# Side-chain replacements in a nanobody designed against a HicA family toxin

The target is a type II toxin-antitoxin system HicA family toxin.

Target sequence: MVKLPIISADEVIGALNKKGFKKVRQSGSHIALQKLEEGKTNTVIVPAHKELAKGTLRSIIRKSGLTVEDFLKLL

Starting nanobody, numbered sequentially along the chain: EVQLLESGGGEVQPGGSLRLSCAASGFTFSDYVMSWYRQAPGKQREWVSYIFPAGSTRYAESVKGRFTISRDNAKNTLYLQMSSLRAEDTAVYYCAKGRSPYSYGEDDTDNLVWGQGTLVTVKP

Here is the predicted structure of the unmutated complex.
Amino acid sequence: MVKLPIISADEVIGALNKKGFKKVRQSGSHIALQKLEEGKTNTVIVPAHKELAKGTLRSIIRKSGLTVEDFLKLL
Amino acid sequence: EVQLLESGGGEVQPGGSLRLSCAASGFTFSDYVMSWYRQAPGKQREWVSYIFPAGSTRYAESVKGRFTISRDNAKNTLYLQMSSLRAEDTAVYYCAKGRSPYSYGEDDTDNLVWGQGTLVTVKP
């Protein structure tokens, strides 16, 4: 299992931006990112925290369609 | 065979600056999180900084604002720019890489590969 770092929501958003995700709204402590591909919308919710729980980060990465290895290269 | 060769250490006055380099070979440098550690006389080796493949950085609180880690993936070289040096910064500084691209940090010290170190001495 690839080890996940302790990182912030801002760092996750920056990494996902490199793969075409854009912030589309924020509702309280939740930031929605969307990527549009061939008429499909992929939406990922990022909690607005300075330190994301590792389980939460792993779920975000999976829902974004990236492997952990590829995500870490974006940091 | 993995090799990490630190250089740039030396003696410096308080408030001075040094730039350390780590020449890396034997692996795909651009895929790895790279780190600096240091070991002061009589103390355990301690983490200083990490840098991720695309440039995100982390620093120990004791060096934040004074040290800057950087990398040149085209030259397979890791750097540590040290400024505002203090006597407590005196140590042997080590370059480190994980045995895998994602092995880094205190939890993974058994999974790190180390250079030989370069001595930094800050005169009192």

All structures and effects described here are computed predictions, and none has been confirmed by experiment.

## 1. Ser56Val/Tyr104Phe/Glu106Asp

Carrying Ser56Val/Tyr104Phe/Glu106Asp, the binder is predicted to attach more firmly than the starting design, which serves as the first baseline. In CDR2, Ser56 rests against target Leu75 and hydrogen-bonds to its backbone. Val56 gives up those bonds but lays its branched side chain against both Glu11 and Leu75. In CDR3, Tyr104 contacts only target Lys3, whereas Phe104 covers Lys3, Leu4 and Pro5. Binder position 106 has no lasting contact in either form.

Broader nonpolar packing is a plausible source of the gain, although it cannot be assigned to any one replacement. All three enter the baseline.

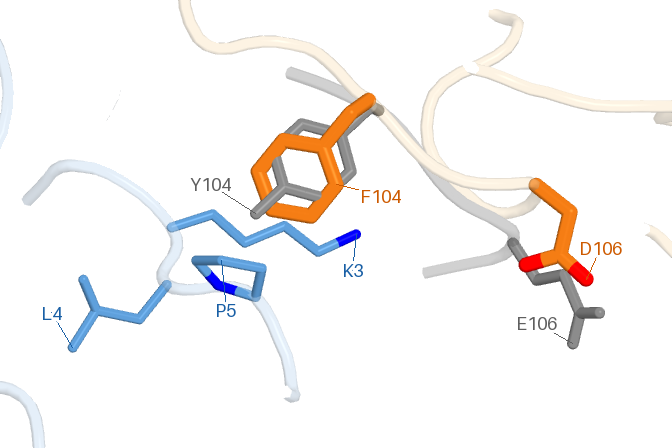
Tyr104Phe and Glu106Asp with target Lys3, Leu4 and Pro5, showing old side chains in gray, new ones in orange and target residues in blue. Each close-up shows one of several predicted models, with close polar atoms joined by dashes; some don't hold up in repeat predictions, and the text doesn't count them.

## 2. Pro53Tyr

Applied to the baseline, Pro53Tyr is expected to favor binding. Pro53 in CDR2 meets only Lys73, in a helix near the end of the target chain. Tyr53 keeps that contact and extends to the neighboring Leu72, while binder Ala54 stops packing against target Leu75. The aromatic ring probably covers enough additional helix surface to outweigh that loss. Tyr53 is carried forward.

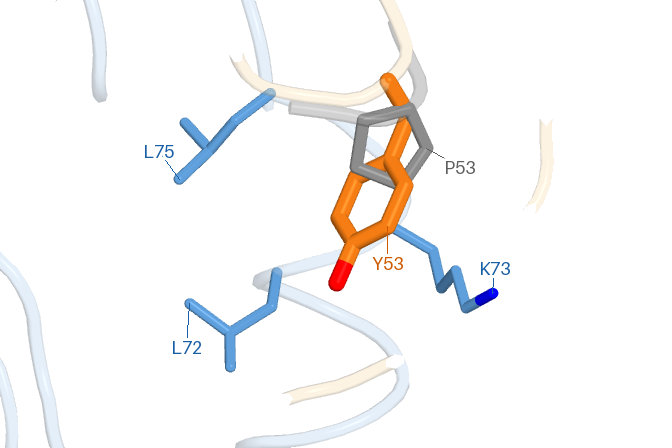
Pro53Tyr with target Leu72, Lys73 and Leu75.

## 3. Tyr102Gly

Against the target, Tyr102Gly makes for a much worse predicted binder. Tyr102 in CDR3 lies against target Val2, Glu69 and Lys73, linking the N-terminal loop to the helix. Glycine has no side chain to span this space and only grazes Val2. The ring therefore appears to be a major anchor, and the baseline keeps it.

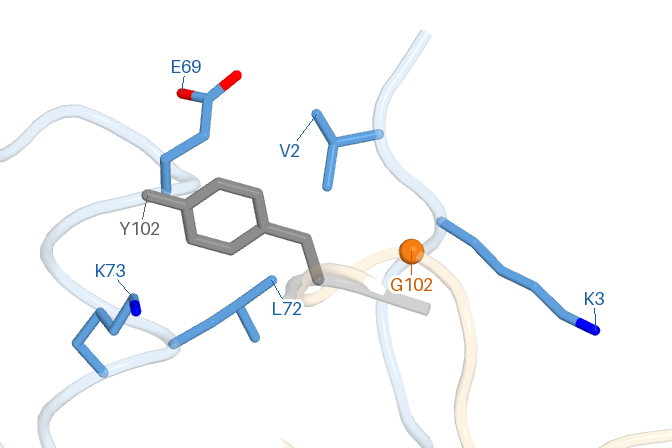
Tyr102Gly with target Val2, Lys3, Glu69, Leu72 and Lys73.

## 4. Asp107Val

The computed effect of Asp107Val on binding, judged against the baseline, is a reduction. Asp107 in CDR3 sits against target Lys3 and forms a salt bridge with it. Valine cannot pair with the lysine's positive charge and finds no persistent contact of its own. Loss of the ion pair is the likely cost, and Asp107 stays.

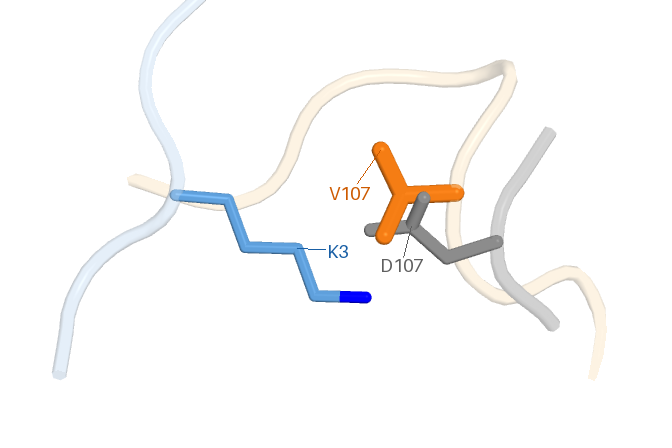
Asp107Val with target Lys3.

## 5. Ser100Glu

With Ser100Glu, the binder is expected to hold the target far less firmly. Neither residue makes a stable target contact from this CDR3 position, so the contacts do not explain the result. A longer, charged side chain might disturb the loop that presents binder Tyr102 and Phe104, but this is conjecture. The mutant is set aside.

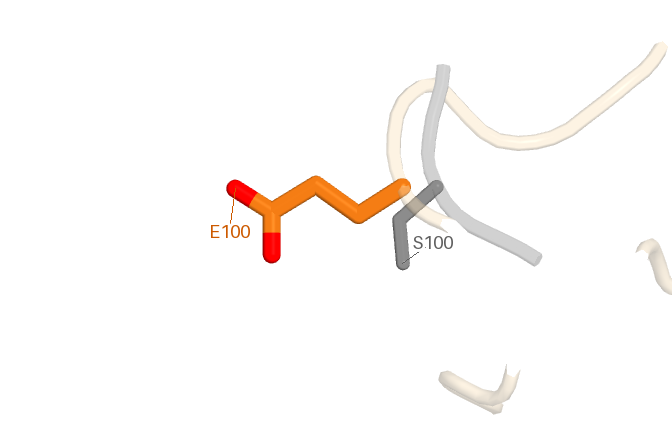
Ser100Glu, with no target residue near enough to be drawn.

## 6. Phe104Pro

Introduced into the baseline, Phe104Pro strongly disfavors predicted binding. Phe104 lies along target Lys3, Leu4 and Pro5 and makes a backbone hydrogen bond to Lys3. The mutant cannot be placed reliably on the target, so its contacts are unknown. Proline removes the aromatic ring, lacks an amide hydrogen and restricts the backbone, any of which could unseat CDR3. Phe104 is retained.

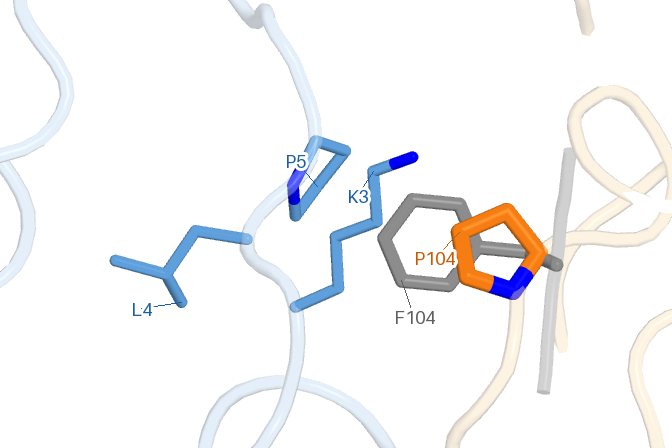
Phe104Pro with target Lys3, Leu4 and Pro5.

## 7. Phe104Tyr

Phe104Tyr makes for a binder whose predicted hold on the target is essentially unchanged. Tyrosine preserves the packing against target Lys3 and Pro5 and the existing hydrogen bond. It adds a bond to the Lys3 backbone but loses contact with Leu4, and these differences may offset each other. Either ring seems to serve, which suggests that Tyr104Phe alone does not account for the gain in the first mutant. The baseline keeps phenylalanine.

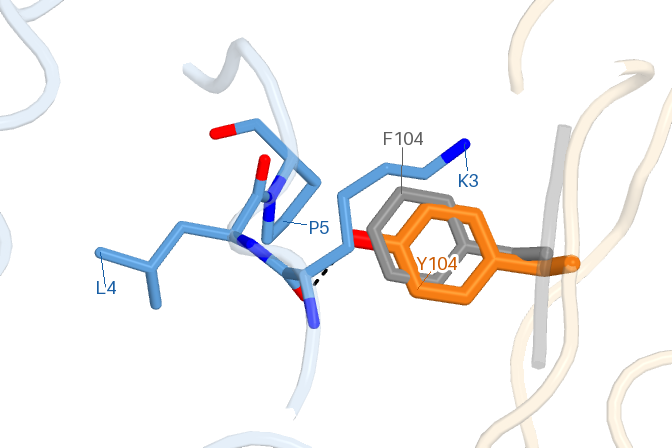
Phe104Tyr with target Lys3, Leu4 and Pro5.

## 8. Tyr102Phe

Judged against the baseline, the modelled effect of Tyr102Phe on binding is about neutral. Phenylalanine maintains the contacts with target Val2, Glu69 and Lys73 and also reaches Leu72, without evident benefit. Taken with the glycine mutant, this implies that the ring does the work and the hydroxyl is dispensable. Tyr102 remains in place.

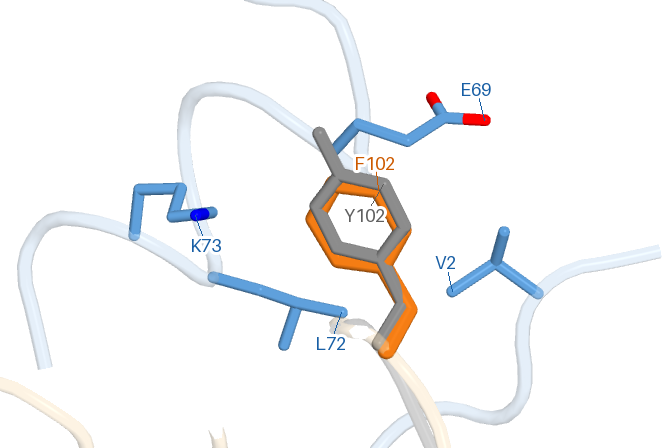
Tyr102Phe with target Val2, Glu69, Leu72 and Lys73.

## 9. Tyr50Gly/Pro101Trp/Phe104Tyr

Carrying Tyr50Gly/Pro101Trp/Phe104Tyr, the binder is predicted to attach much less firmly. Gly50 loses the faint contact that Tyr50 makes with target Pro5. Where Pro101 only brushes target Lys73, Trp101 presses against Glu69 and Lys73, and binder Tyr102 loses both of these partners. Tyr104 retains only target Pro5, and binder Arg58 parts from target Ile7.

Because Phe104Tyr is tolerated alone, suspicion falls on the other replacements or on the combination. Tryptophan may displace Tyr102, and glycine may leave CDR2 less well supported. None of the three is kept.

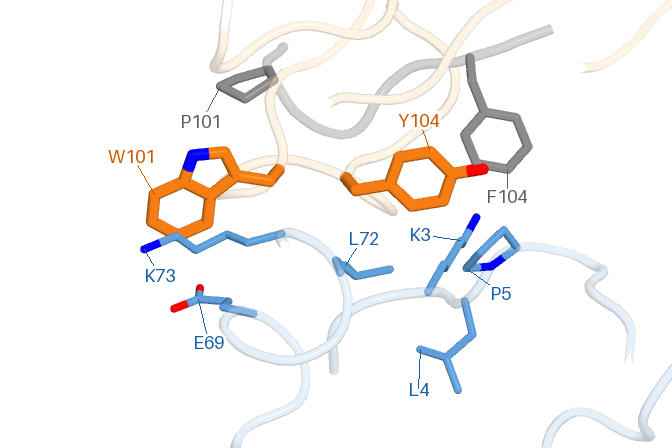
Phe104Tyr and Pro101Trp with target Lys3, Leu4, Pro5, Glu69, Leu72 and Lys73, the old binder being laid onto the new pose.

## 10. Phe52Gly/Gly55Val/Phe104Leu

Applied to the baseline, Phe52Gly/Gly55Val/Phe104Leu is computed to disfavor binding heavily. In the baseline, Phe52 bridges target Pro5 and Leu75, Gly55 lightly touches Leu75, and Phe104 covers the stretch from Lys3 to Pro5. No dependable bound arrangement emerges for the mutant. Removing two rings that both meet Pro5 could strip away much of the nonpolar interface, though valine might also strain the CDR2 turn. These causes cannot be separated, and the baseline stands.

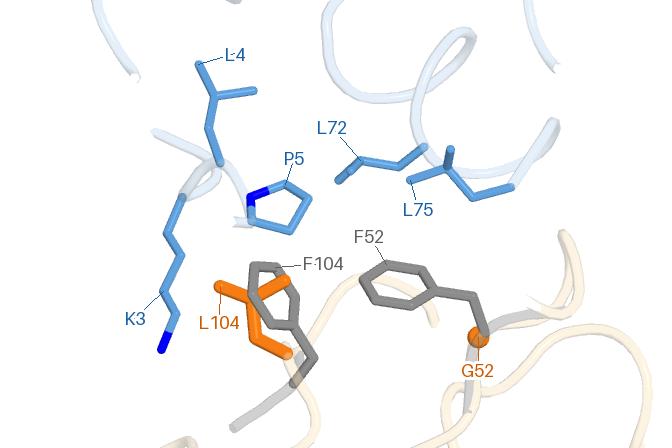
Phe104Leu and Phe52Gly with target Lys3, Leu4, Pro5, Leu72 and Leu75, the mutant being laid onto the baseline pose.

## 11. Arg58His

Against the target, Arg58His is expected to make for a worse binder. Arg58 in CDR2 hydrogen-bonds to the backbone of target Ile6, leans on Ile7 and forms a salt bridge with Glu11. Histidine keeps only the bond to Ile6, and binder Tyr102 also loses contact with target Val2. Being shorter and mostly uncharged, histidine probably lacks both the reach and the charge that this site rewards. Arg58 is retained.

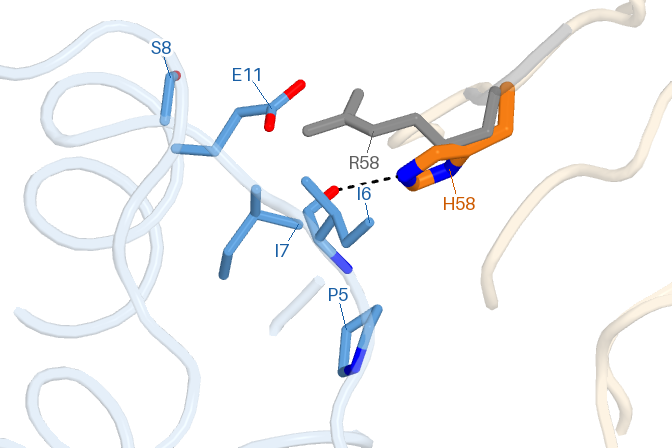
Arg58His with target Pro5, Ile6, Ile7, Ser8 and Glu11.

## 12. Phe52Thr/Val56Leu/Arg58Lys

The predicted effect of Phe52Thr/Val56Leu/Arg58Lys on binding is a large reduction from the baseline. Together, the three original CDR2 residues engage target Pro5, Ile6, Ile7, Glu11 and Leu75. The placement of the mutant is too uncertain for its contacts to be read. Threonine offers much less nonpolar surface than phenylalanine, leucine needs more room than valine, and lysine keeps the charge of arginine with fewer hydrogen-bond donors. Any of these could contribute, and none is adopted.

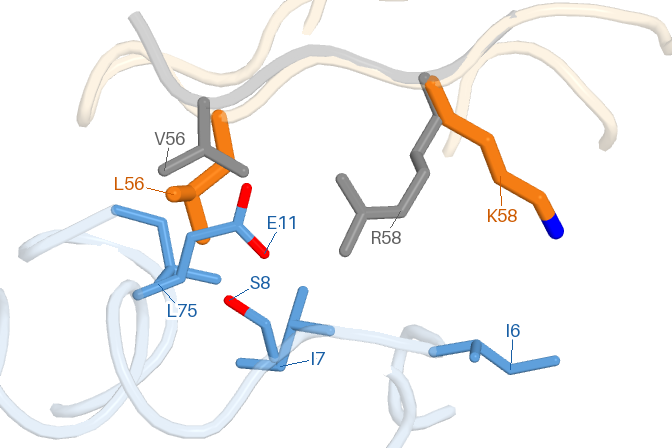
Val56Leu and Arg58Lys with target Ile6, Ile7, Ser8, Glu11 and Leu75, the mutant being laid onto the baseline pose.

## 13. Tyr102Arg

Bearing Tyr102Arg, the binder is modelled as attaching far less firmly. Arginine forms a salt bridge with target Glu69 but gives up the ring's packing against Val2, Glu69 and Lys73. Elsewhere, binder Ala54 and Val56 gain contacts with target Leu75, binder Pro101 meets Glu69, and binder Arg58 loses target Ile7. The new interactions apparently cannot make up for a flat aromatic surface at position 102, and the baseline is unchanged.

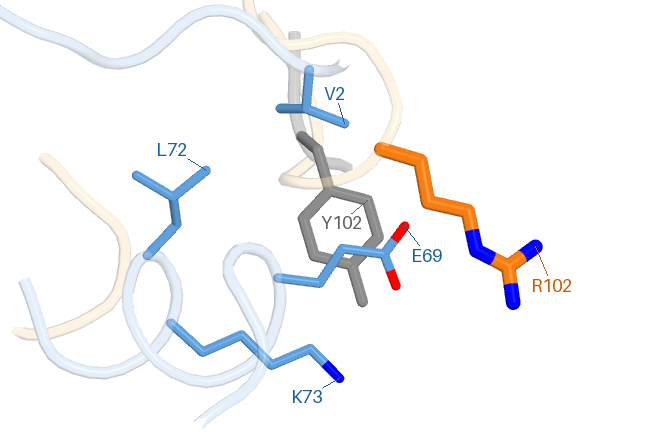
Tyr102Arg with target Val2, Glu69, Leu72 and Lys73.

## 14. Pro101Tyr

Made in the baseline, Pro101Tyr disfavors computed binding. Both proline and tyrosine merely skim target Lys73, so the contacts offer no explanation. Proline may help to shape CDR3 next to binder Tyr102, a role that a larger, more flexible residue would not fill. Pro101 stays.

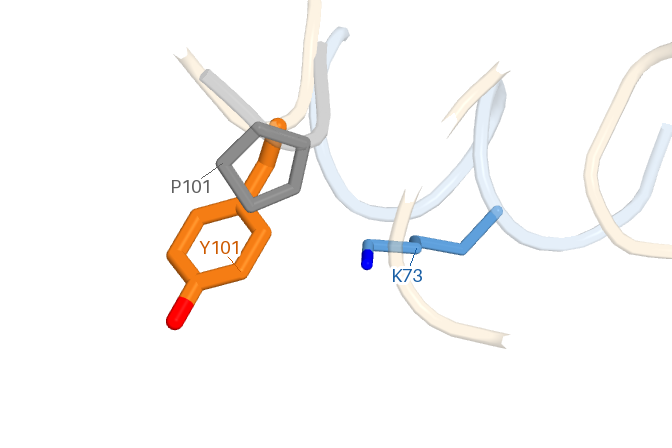
Pro101Tyr with target Lys73.

## 15. Ala54Leu

Against the target, Ala54Leu makes for a better predicted binder. Ala54 in CDR2 contributes only a main-chain hydrogen bond with target Leu75. Leucine preserves this bond and adds packing against target Lys18, Leu74 and Leu75. Two leucines and the aliphatic stem of a lysine offer a largely nonpolar patch, which the longer side chain presumably fills better than a methyl group. Leu54 joins the baseline.

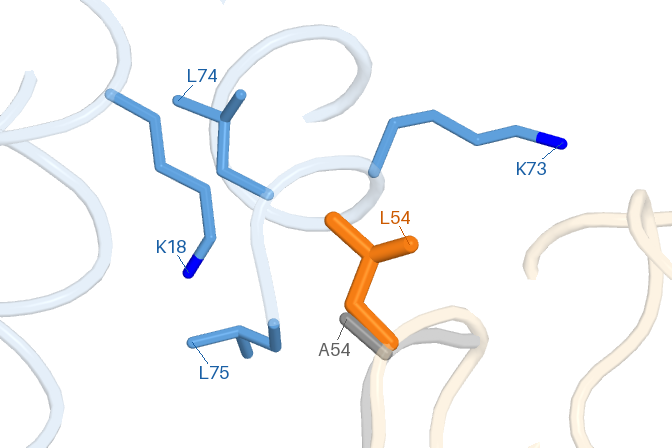
Ala54Leu with target Lys18, Lys73, Leu74 and Leu75.

## 16. Tyr102Phe

The expected effect of Tyr102Phe on binding, judged against the baseline that now contains Leu54, is roughly neutral. Both rings contact the same target residues, Val2, Glu69 and Lys73. This agrees with the earlier phenylalanine mutant and again suggests that the hydroxyl adds little. Tyr102 is kept.

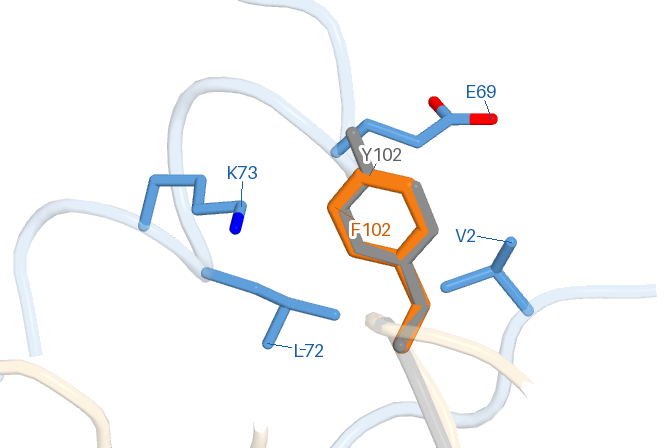
Tyr102Phe with target Val2, Glu69, Leu72 and Lys73.

## 17. Leu54Ala/Pro101Ala/Gly105Pro

Carrying Leu54Ala/Pro101Ala/Gly105Pro, the binder is predicted to grip the target much less firmly. Ala54 keeps the main-chain bond to target Leu75 but surrenders the packing against Lys18, Leu74 and Leu75. Ala101 and Pro105 lose their predecessors' marginal contacts with target Lys73 and Lys3, respectively. Binder Gly55 gains a main-chain bond with Leu75, but three other binder residues lose target interactions: Asp31 its hydrogen bond to Lys73, Arg58 its contact with Ile7, and Asp107 its salt bridge with Lys3.

Reversing the favorable replacement at position 54 probably explains part of the decline, and altered backbone preferences in CDR3 may add to it. The mutant is not carried forward.

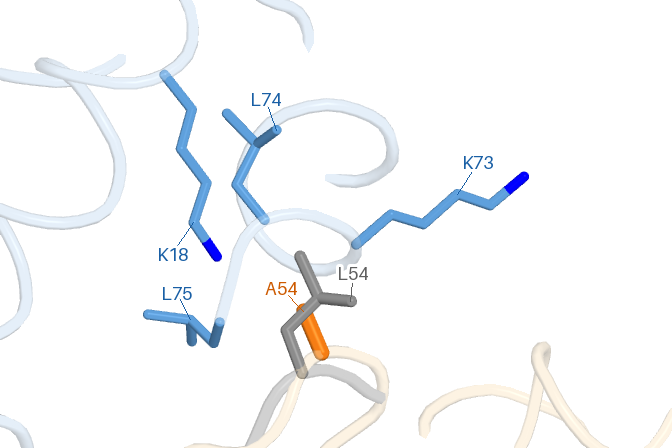
Leu54Ala with target Lys18, Lys73, Leu74 and Leu75.

## Final design

The best design overall carries Pro53Tyr/Ala54Leu/Ser56Val/Tyr104Phe/Glu106Asp. It is predicted to bind far better than the starting nanobody, and its interface is modelled with moderate confidence.

Final sequence: EVQLLESGGGEVQPGGSLRLSCAASGFTFSDYVMSWYRQAPGKQREWVSYIFYLGVTRYAESVKGRFTISRDNAKNTLYLQMSSLRAEDTAVYYCAKGRSPYSFGDDDTDNLVWGQGTLVTVKP

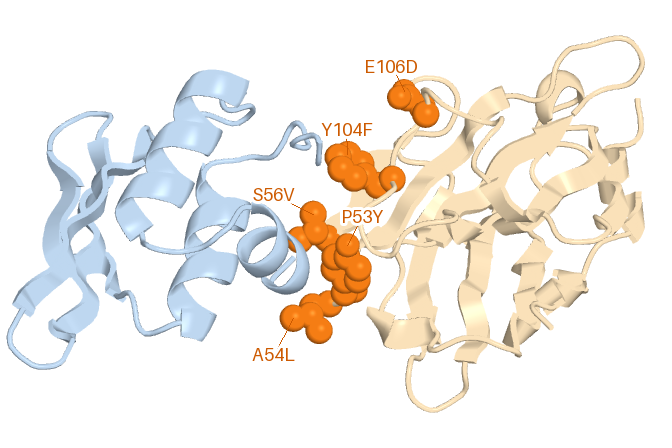
The whole final complex, with the target in pale blue, the binder in pale orange and the side chains that differ from the start as orange spheres.

## What the target wants from a binder

The predictions favor broad nonpolar coverage of the surface where the two ends of the target chain come together. In CDR2, this means aromatic Phe52 against target Pro5 and Leu75, aromatic Tyr53 against Leu72 and Lys73, and aliphatic Leu54 against Lys18, Leu74 and Leu75. Binder Val56 extends the patch toward target Glu11, although positions 52 and 56 are tested only in combination with other replacements. In CDR3, the favored residues are rings at position 102, across target Val2, Glu69 and Lys73, and at position 104, along target Lys3 to Pro5. Tyrosine and phenylalanine serve about equally at both.

Complementary charges complete the interface. The predictions favor a long, positive side chain at binder position 58 to reach target Glu11, and an acidic one at 107 to pair with target Lys3. Binder Asp31 also forms a salt bridge with target Lys73 in the final model, but it is never varied.

The predictions argue against giving up the ring at 102, even for a salt bridge, against proline at 104, and against removing the charge at 58 or 107. They also favor leaving binder Ser100 and Pro101 in place, since glutamate at 100 and tyrosine at 101 weaken modelled binding despite making little or no contact with the target.